# Side-chain swaps in a minibinder against a PemK/MazF family toxin

The target is a type II toxin-antitoxin system PemK/MazF family toxin from Streptosporangiaceae.

Target sequence: MLPDSPTFGTIWYAKGGVYGPEPVMVISSPAMPRLAPGRVAVVQVVRLDDPWPKPHPMIAETIPGVGIAALTDFTTIPQGWFIDPQPFARLDPSRHADVARRIRNLIGP

Starting binder: MTLRETMKDPSKALMVIRAALRILRAEARGEGGEVTPEDVEDSRETLEVAAKYYSPEKLAELIRKALRS

The predicted pose of the binder on its target:
Amino acid sequence: MLPDSPTFGTIWYAKGGVYGPEPVMVISSPAMPRLAPGRVAVVQVVRLDDPWPKPHPMIAETIPGVGIAALTDFTTIPQGWFIDPQPFARLDPSRHADVARRIRNLIGP
Amino acid sequence: MTLRETMKDPSKALMVIRAALRILRAEARGEGGEVTPEDVEDSRETLEVAAKYYSPEKLAELIRKALRS
Repeated sequence: MLPDSPTFGTIWYAKGGVYGPEPVMVISSPAMPRLAPGRVAVVQVVRLDDPWPKPHPMIAETIPGVGIAALTDFTTIPQGWFIDPQPFARLDPSRHADVARRIRNLIGP
Repeated sequence: MTLRETMKDPSKALMVIRAALRILRAEARGEGGEVTPEDVEDSRETLEVAAKYYSPEKLAELIRKALRS
């Protein structure tokens, strides 16, 4: 049995940031790292203490207590770039459908 | 993070313009089952910001690209 894959909406610290580990939010299905081995799709999360203008819903989702998920700043990364064994935060489940829809509108066919 | 800042990156601008056009087209055709009134308003705002940021010629180019994808 493979280890549990990161699930949609989970927020992790990931290496690869210019100034050290950065928060990212998983937007891929748990099947992705099994099929595209070891990779997950993520969006950047901008921390709340960063200087930032008011986010627009077309491009961002506010994650209370964490920051702003920048829905246009997505990439795939190796799952091994997560520096902790567990996510430190999650998108509230009540937001999953809206955020998934907005991501499909931005990057889907 | 703002729509105006997003427009500075042409690949992100194309992404949001395409999303806005798809939403508004689906709403106009009655095919947007999941489209909300907020989605429609956000899409209109997106196109308004794009129209302020880009010249008419560049906006038309982006719209043509968005409709082909």

All structures and effects here are model predictions, and none has been tested experimentally.

## Trial 1: E34D/V35F

With E34D/V35F, predicted binding goes up. In the binder's loop, the shorter Asp34 keeps the glutamate's salt bridge to target Arg104 and also rests against target Arg101. Phe35 grazes that same Arg101, whereas valine had no steady contact. The loop may fit these arginines more closely, but neither swap can be credited alone. Both enter the baseline.

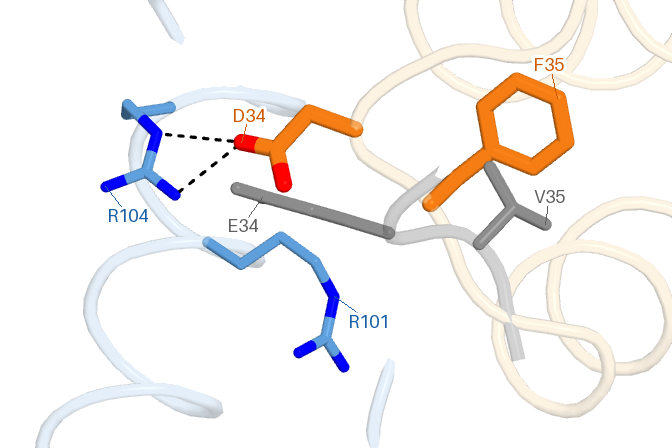
E34D/V35F beside target Arg101 and Arg104, with old side chains gray, new ones orange and target residues blue. Here and below, any dashes link polar atoms that lie close in one sampled model; the text goes by what most predictions agree on, which may be fewer bonds.

## Trial 2: E45L

The E45L change hurts predicted binding badly. Glu45, in the binder's third helix, hydrogen-bonds to target His56. Leucine still touches the histidine but cannot supply that bond, which likely explains much of the drop. Binder Thr6 and Val16 also lose their contacts with target Ile59 and Met58, respectively. Glu45 stays.

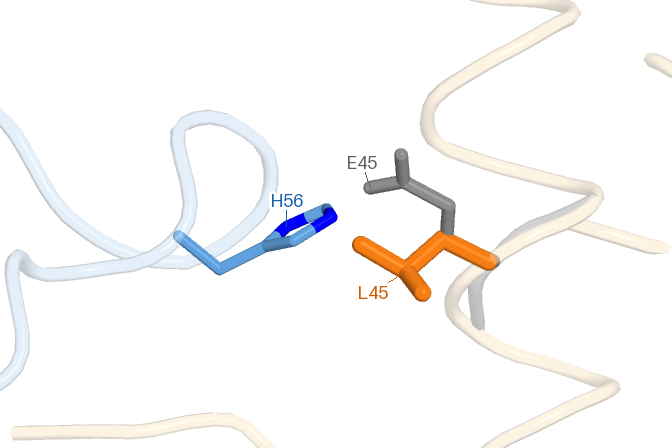
E45L next to target His56.

## Trial 3: D39E

D39E, in the binder's third helix, weakens modelled binding. Glutamate keeps the salt bridge to target Arg101 and adds a hydrogen bond to target Asn105, but binder Asp34 loses contact with both interface arginines, 101 and 104. The longer side chain may unsettle the neighboring loop. Asp39 stays.

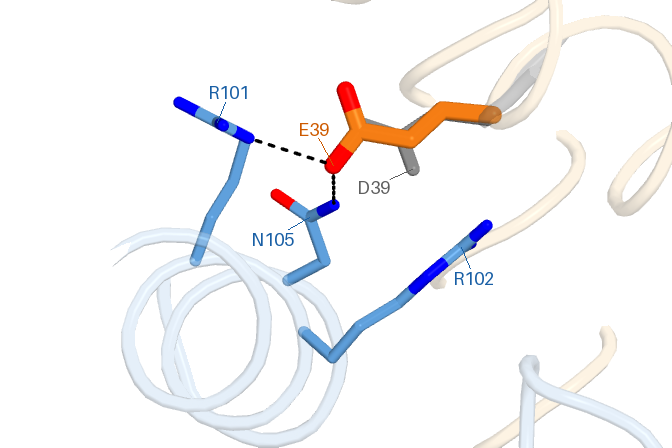
D39E among target Arg101, Arg102 and Asn105.

## Trial 4: A19F

A19F appears strongly detrimental to predicted binding. Ala19, in the binder's second helix, sits against target Leu106. With phenylalanine, the model cannot place the binder reliably, so there are no new contacts to interpret. The ring is probably too large for the space, and alanine is kept.

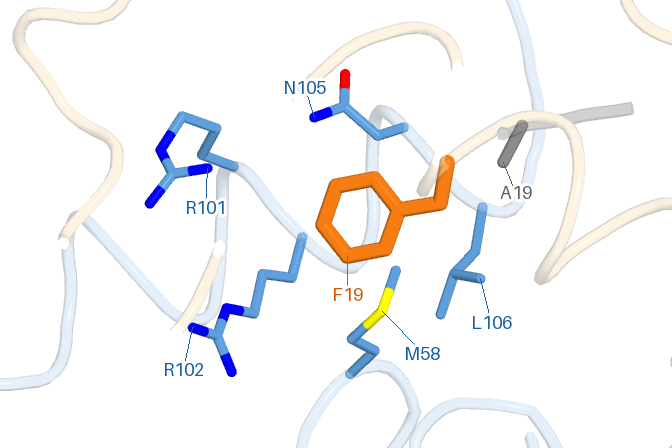
A19F near target Met58, Asn105 and Leu106.

## Trial 5: M1F/F35L

With M1F/F35L, predicted binding stays about where it was. At the binder's N-terminus, Met1 touches target Ile59 and Ala70. Phe1 instead meets target Val46, Pro55, Ile68 and Ala70, and forms a backbone hydrogen bond with target His56. Leu35 is peripheral, like the phenylalanine before it. Both sites may tolerate different hydrophobic residues, or the effects may cancel. Neither swap is kept.

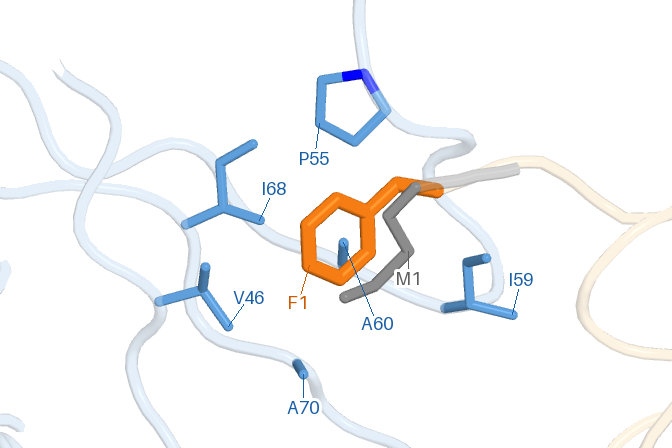
M1F near target Val46, Pro55, Ile68 and Ala70.

## Trial 6: D42N

The D42N change helps predicted binding. This third-helix binder residue lies against target His56 and Pro57 both before and after, so the contacts don't explain the gain. Asparagine keeps the shape while dropping the charge, which may make it easier to shield from water here. Asn42 joins the baseline.

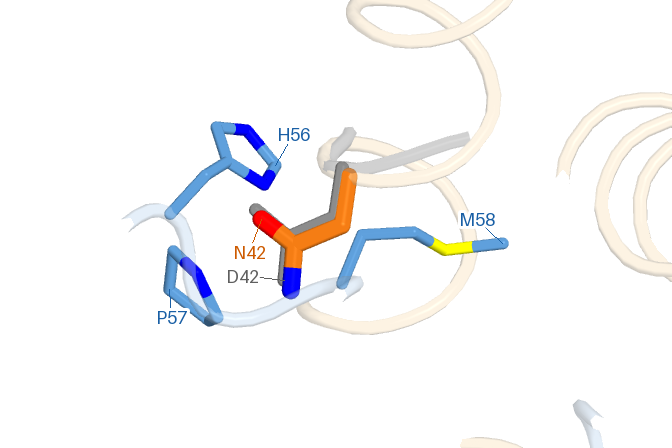
D42N against target His56 and Pro57.

## Trial 7: N42H

N42H in the binder weakens modelled binding. Histidine keeps the contacts with target His56 and Pro57 and also reaches target Met58. However, the binder's Met1, Leu3 and Thr6 lose touch with target Ile68, Met58 and Ile59, respectively. The larger ring may displace the binder's N-terminal end. Asn42 stays.

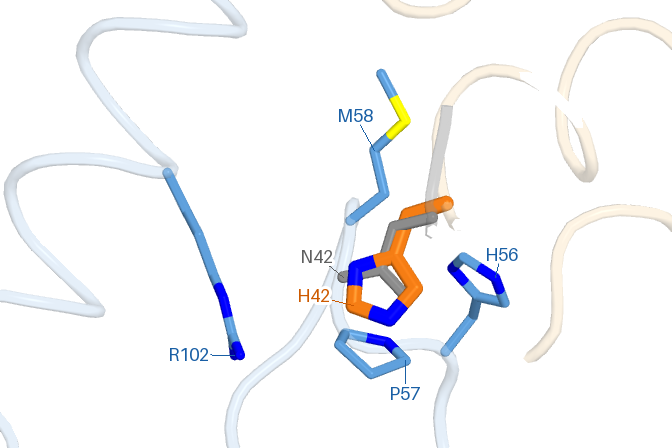
N42H beside target His56, Pro57 and Met58.

## Trial 8: L3A

L3A appears highly detrimental to predicted binding. Leu3, in the binder's first helix, covers target His56 and Met58, while alanine reaches only His56. Binder Met1 and Thr6 also lose hydrophobic contacts. Leucine's bulk probably anchors this end of the binder, and it is retained.

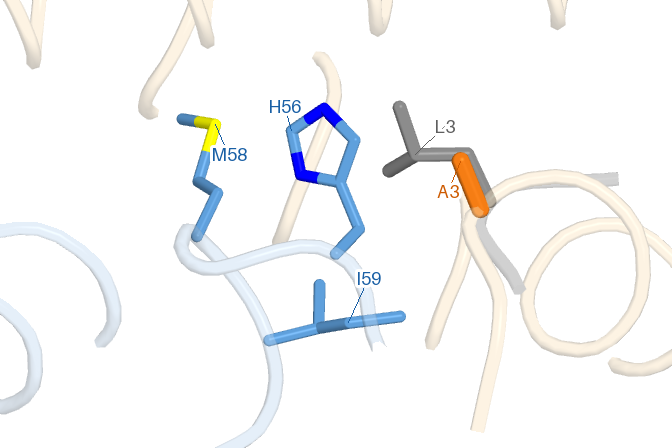
L3A near target His56, Met58 and Ile59.

## Trial 9: K12V/A19S

With K12V/A19S, predicted binding goes down. Both sites are in the binder's second helix. Val12 still touches target Thr72 but gives up lysine's salt bridge to target Asp73. Ser19 stays against target Leu106 and adds a hydrogen bond to the backbone of target Asn105. The lost charge pair is a plausible cause, though a hydroxyl beside leucine could cost something too. Neither swap is kept.

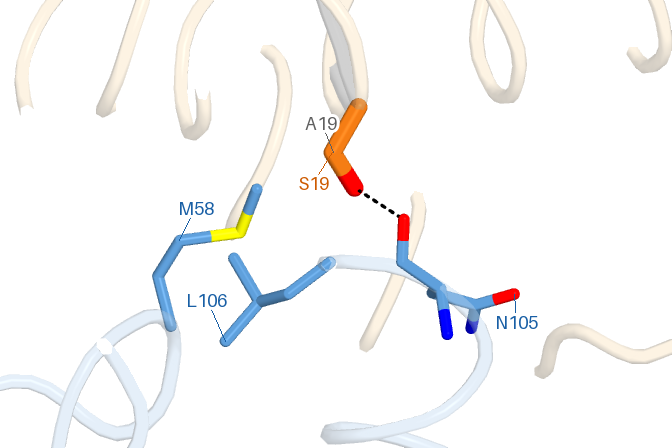
A19S beside target Asn105 and Leu106.

## Trial 10: V16N/D34N

The V16N/D34N change hurts predicted binding severely, leaving no trustworthy model of the complex. In the baseline, Val16 of the binder's second helix lightly contacts target Met58, Ile59, Thr72 and Leu106, a mostly hydrophobic setting that would suit asparagine poorly. Asn34 lacks the charge that pairs with target Arg104. This trial cannot separate the two, and the baseline stands.

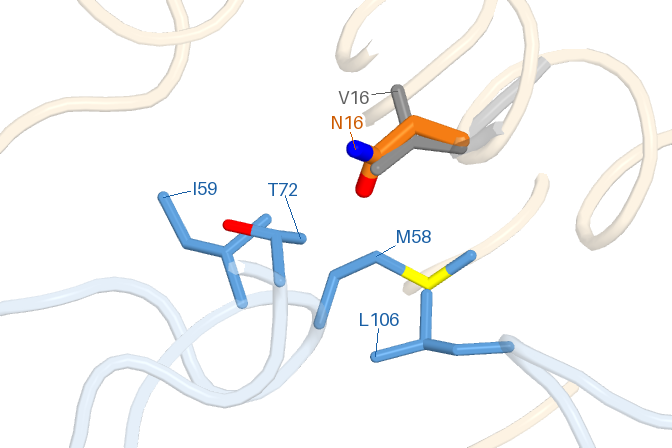
V16N, laid onto the earlier design's pose, near target Met58, Ile59, Thr72 and Leu106.

## Trial 11: N42S

N42S in the binder weakens modelled binding. Asparagine sits snugly against target His56 and Pro57, whereas serine only brushes them and nearby Met58. Since the larger histidine also fares worse, this spot seems to prefer a medium-sized side chain. Asn42 stays.

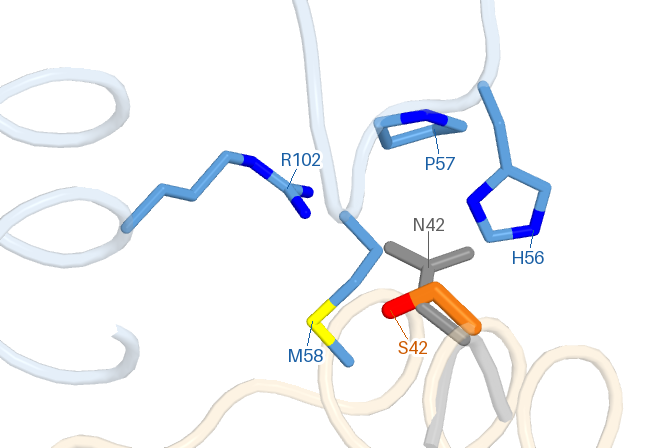
N42S near target His56, Pro57 and Met58.

## Trial 12: D34F

D34F appears inconsequential for predicted binding. Phenylalanine gives up the salt bridge to target Arg104 and only skims it and Arg101. Meanwhile, binder Phe35 and Asp39 pick up target Asn105, and binder Asn42 reaches target Met58, which may compensate. The salt bridge therefore looks dispensable, pointing to V16N as the likelier problem in trial 10. Asp34 is kept.

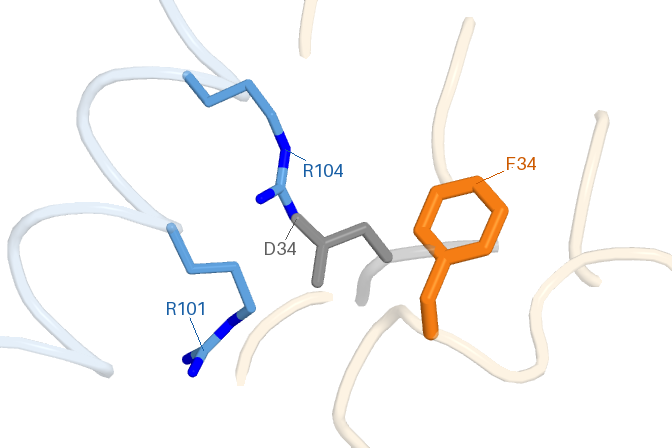
D34F beside target Arg101 and Arg104.

## Trial 13: A20S

With A20S, predicted binding goes up. At this position in the binder's second helix, both alanine and serine make only glancing contact with target Met58. Binder Arg22 actually loses its hydrogen bonds to the backbone of target Gly108 and Pro109, so the contacts offer no explanation for the gain. Ser20 joins the baseline.

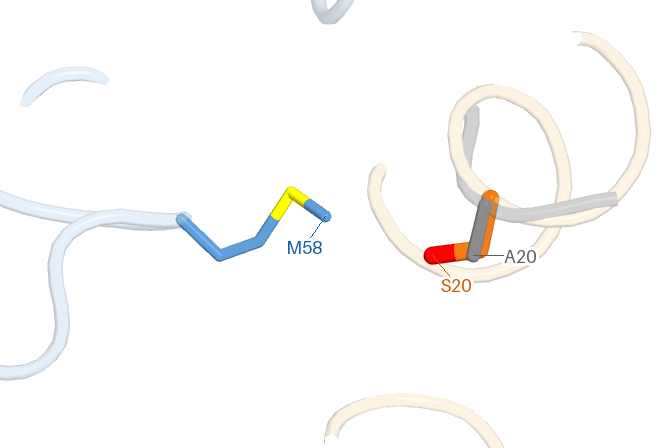
A20S near target Met58.

## Trial 14: M1W/S20L

The M1W/S20L change hurts predicted binding substantially. Binder Trp1 keeps methionine's contacts with target Ile68 and Ala70 and trades Ala60 for Val46. Leu20 still only grazes target Met58, and binder Leu3 shifts from Met58 to Ile59. Either larger side chain could be disturbing the fit. Binder Arg22 regains its bonds to the target's C-terminal backbone without rescuing the design. Neither swap is kept.

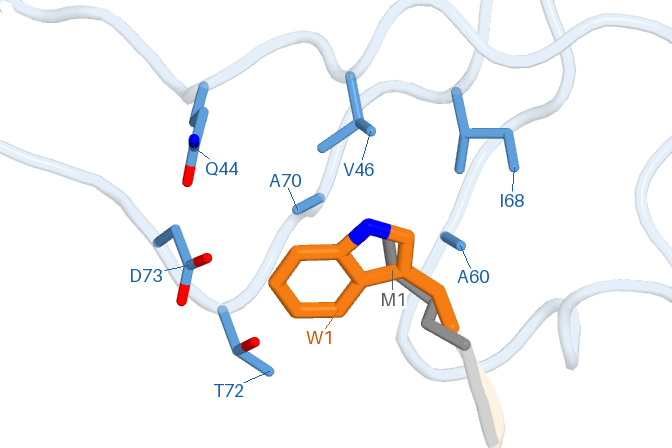
M1W among target Val46, Ala60, Ile68 and Ala70.

## Trial 15: T36Y

T36Y, in the binder's loop, greatly weakens modelled binding. Threonine only brushes target Arg101, while tyrosine lies against it, and binder Asp34 loses its own contact with that arginine. Crowding is possible. So is the loss of a helix cap, a job threonine often does just ahead of a helix. Thr36 stays.

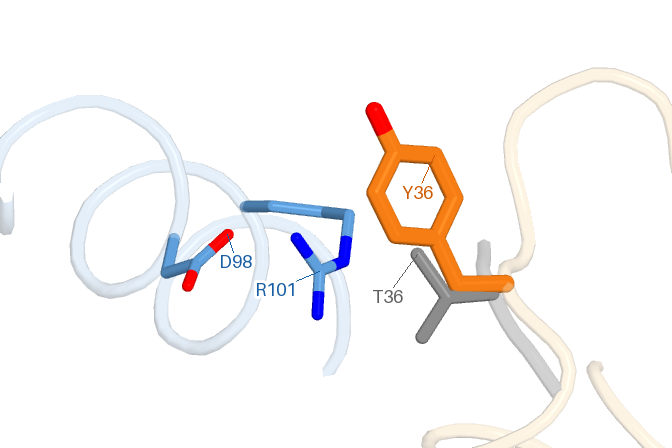
T36Y near target Asp98 and Arg101.

## Trial 16: D39E

D39E, now on the baseline carrying Asn42 and Ser20, appears strongly detrimental to predicted binding. The salt bridge to target Arg101 survives, but binder Asp34 again loses target Arg101 and Arg104. Because D34F gives up the Arg104 bridge at little cost, that loss may be a symptom of a broader misfit caused by the longer side chain. Asp39 stays.

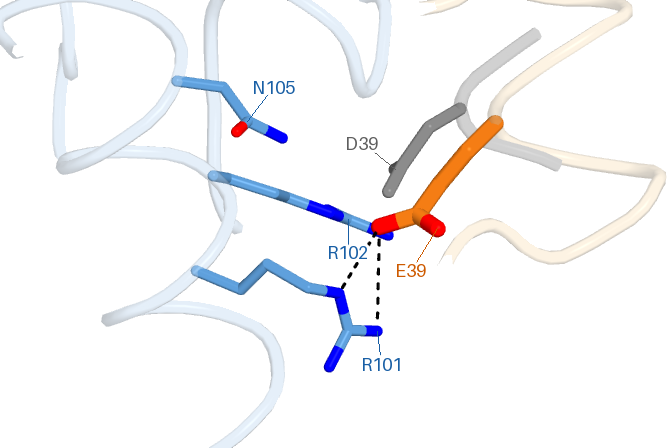
D39E near target Arg101, Arg102 and Asn105.

## What this target wants from a binder

The best design carries A20S/E34D/V35F/D42N. It is predicted to bind far better than the starting binder, with a confidently modelled interface.

Final binder: MTLRETMKDPSKALMVIRASLRILRAEARGEGGDFTPEDVENSRETLEVAAKYYSPEKLAELIRKALRS

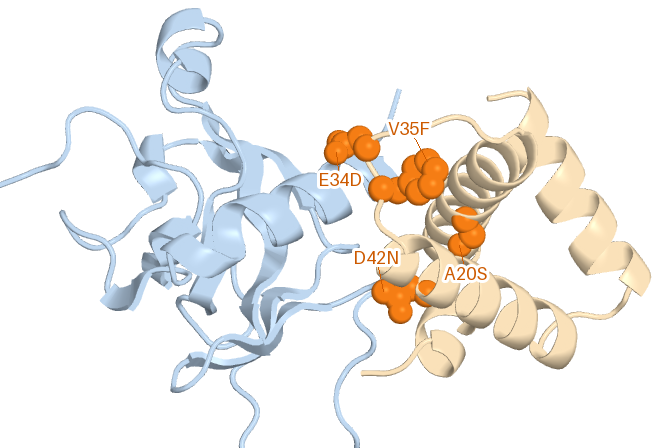
The final complex, with the target pale blue, the binder pale orange and side chains that differ from the start as orange spheres.

The predictions favor hydrophobic cover over the target's Met58 and its neighbors. Binder Leu3 needs its bulk, and Val16 probably needs to stay nonpolar. Binder Met1, on target Ala60, Ile68 and Ala70, and Met15, on target Thr72, Phe74 and Leu106, extend that cover, although Met15 is never varied. Small residues do best at binder positions 19 and 20, with alanine at the first and serine at the second.

Around target His56, the models favor a hydrogen-bonding glutamate at binder position 45 and a neutral, medium-sized asparagine at 42. Target Arg101 is better served by aspartate than glutamate at binder position 39, and binder Lys12 is probably worth keeping opposite target Asp73. Binder position 34 is more forgiving, accepting aspartate or phenylalanine.

The predictions argue against aromatic rings at binder positions 19, 36 and 42, and against judging a swap by its new contacts alone. Several swaps add a contact locally, lose others nearby and end up with weaker predicted binding.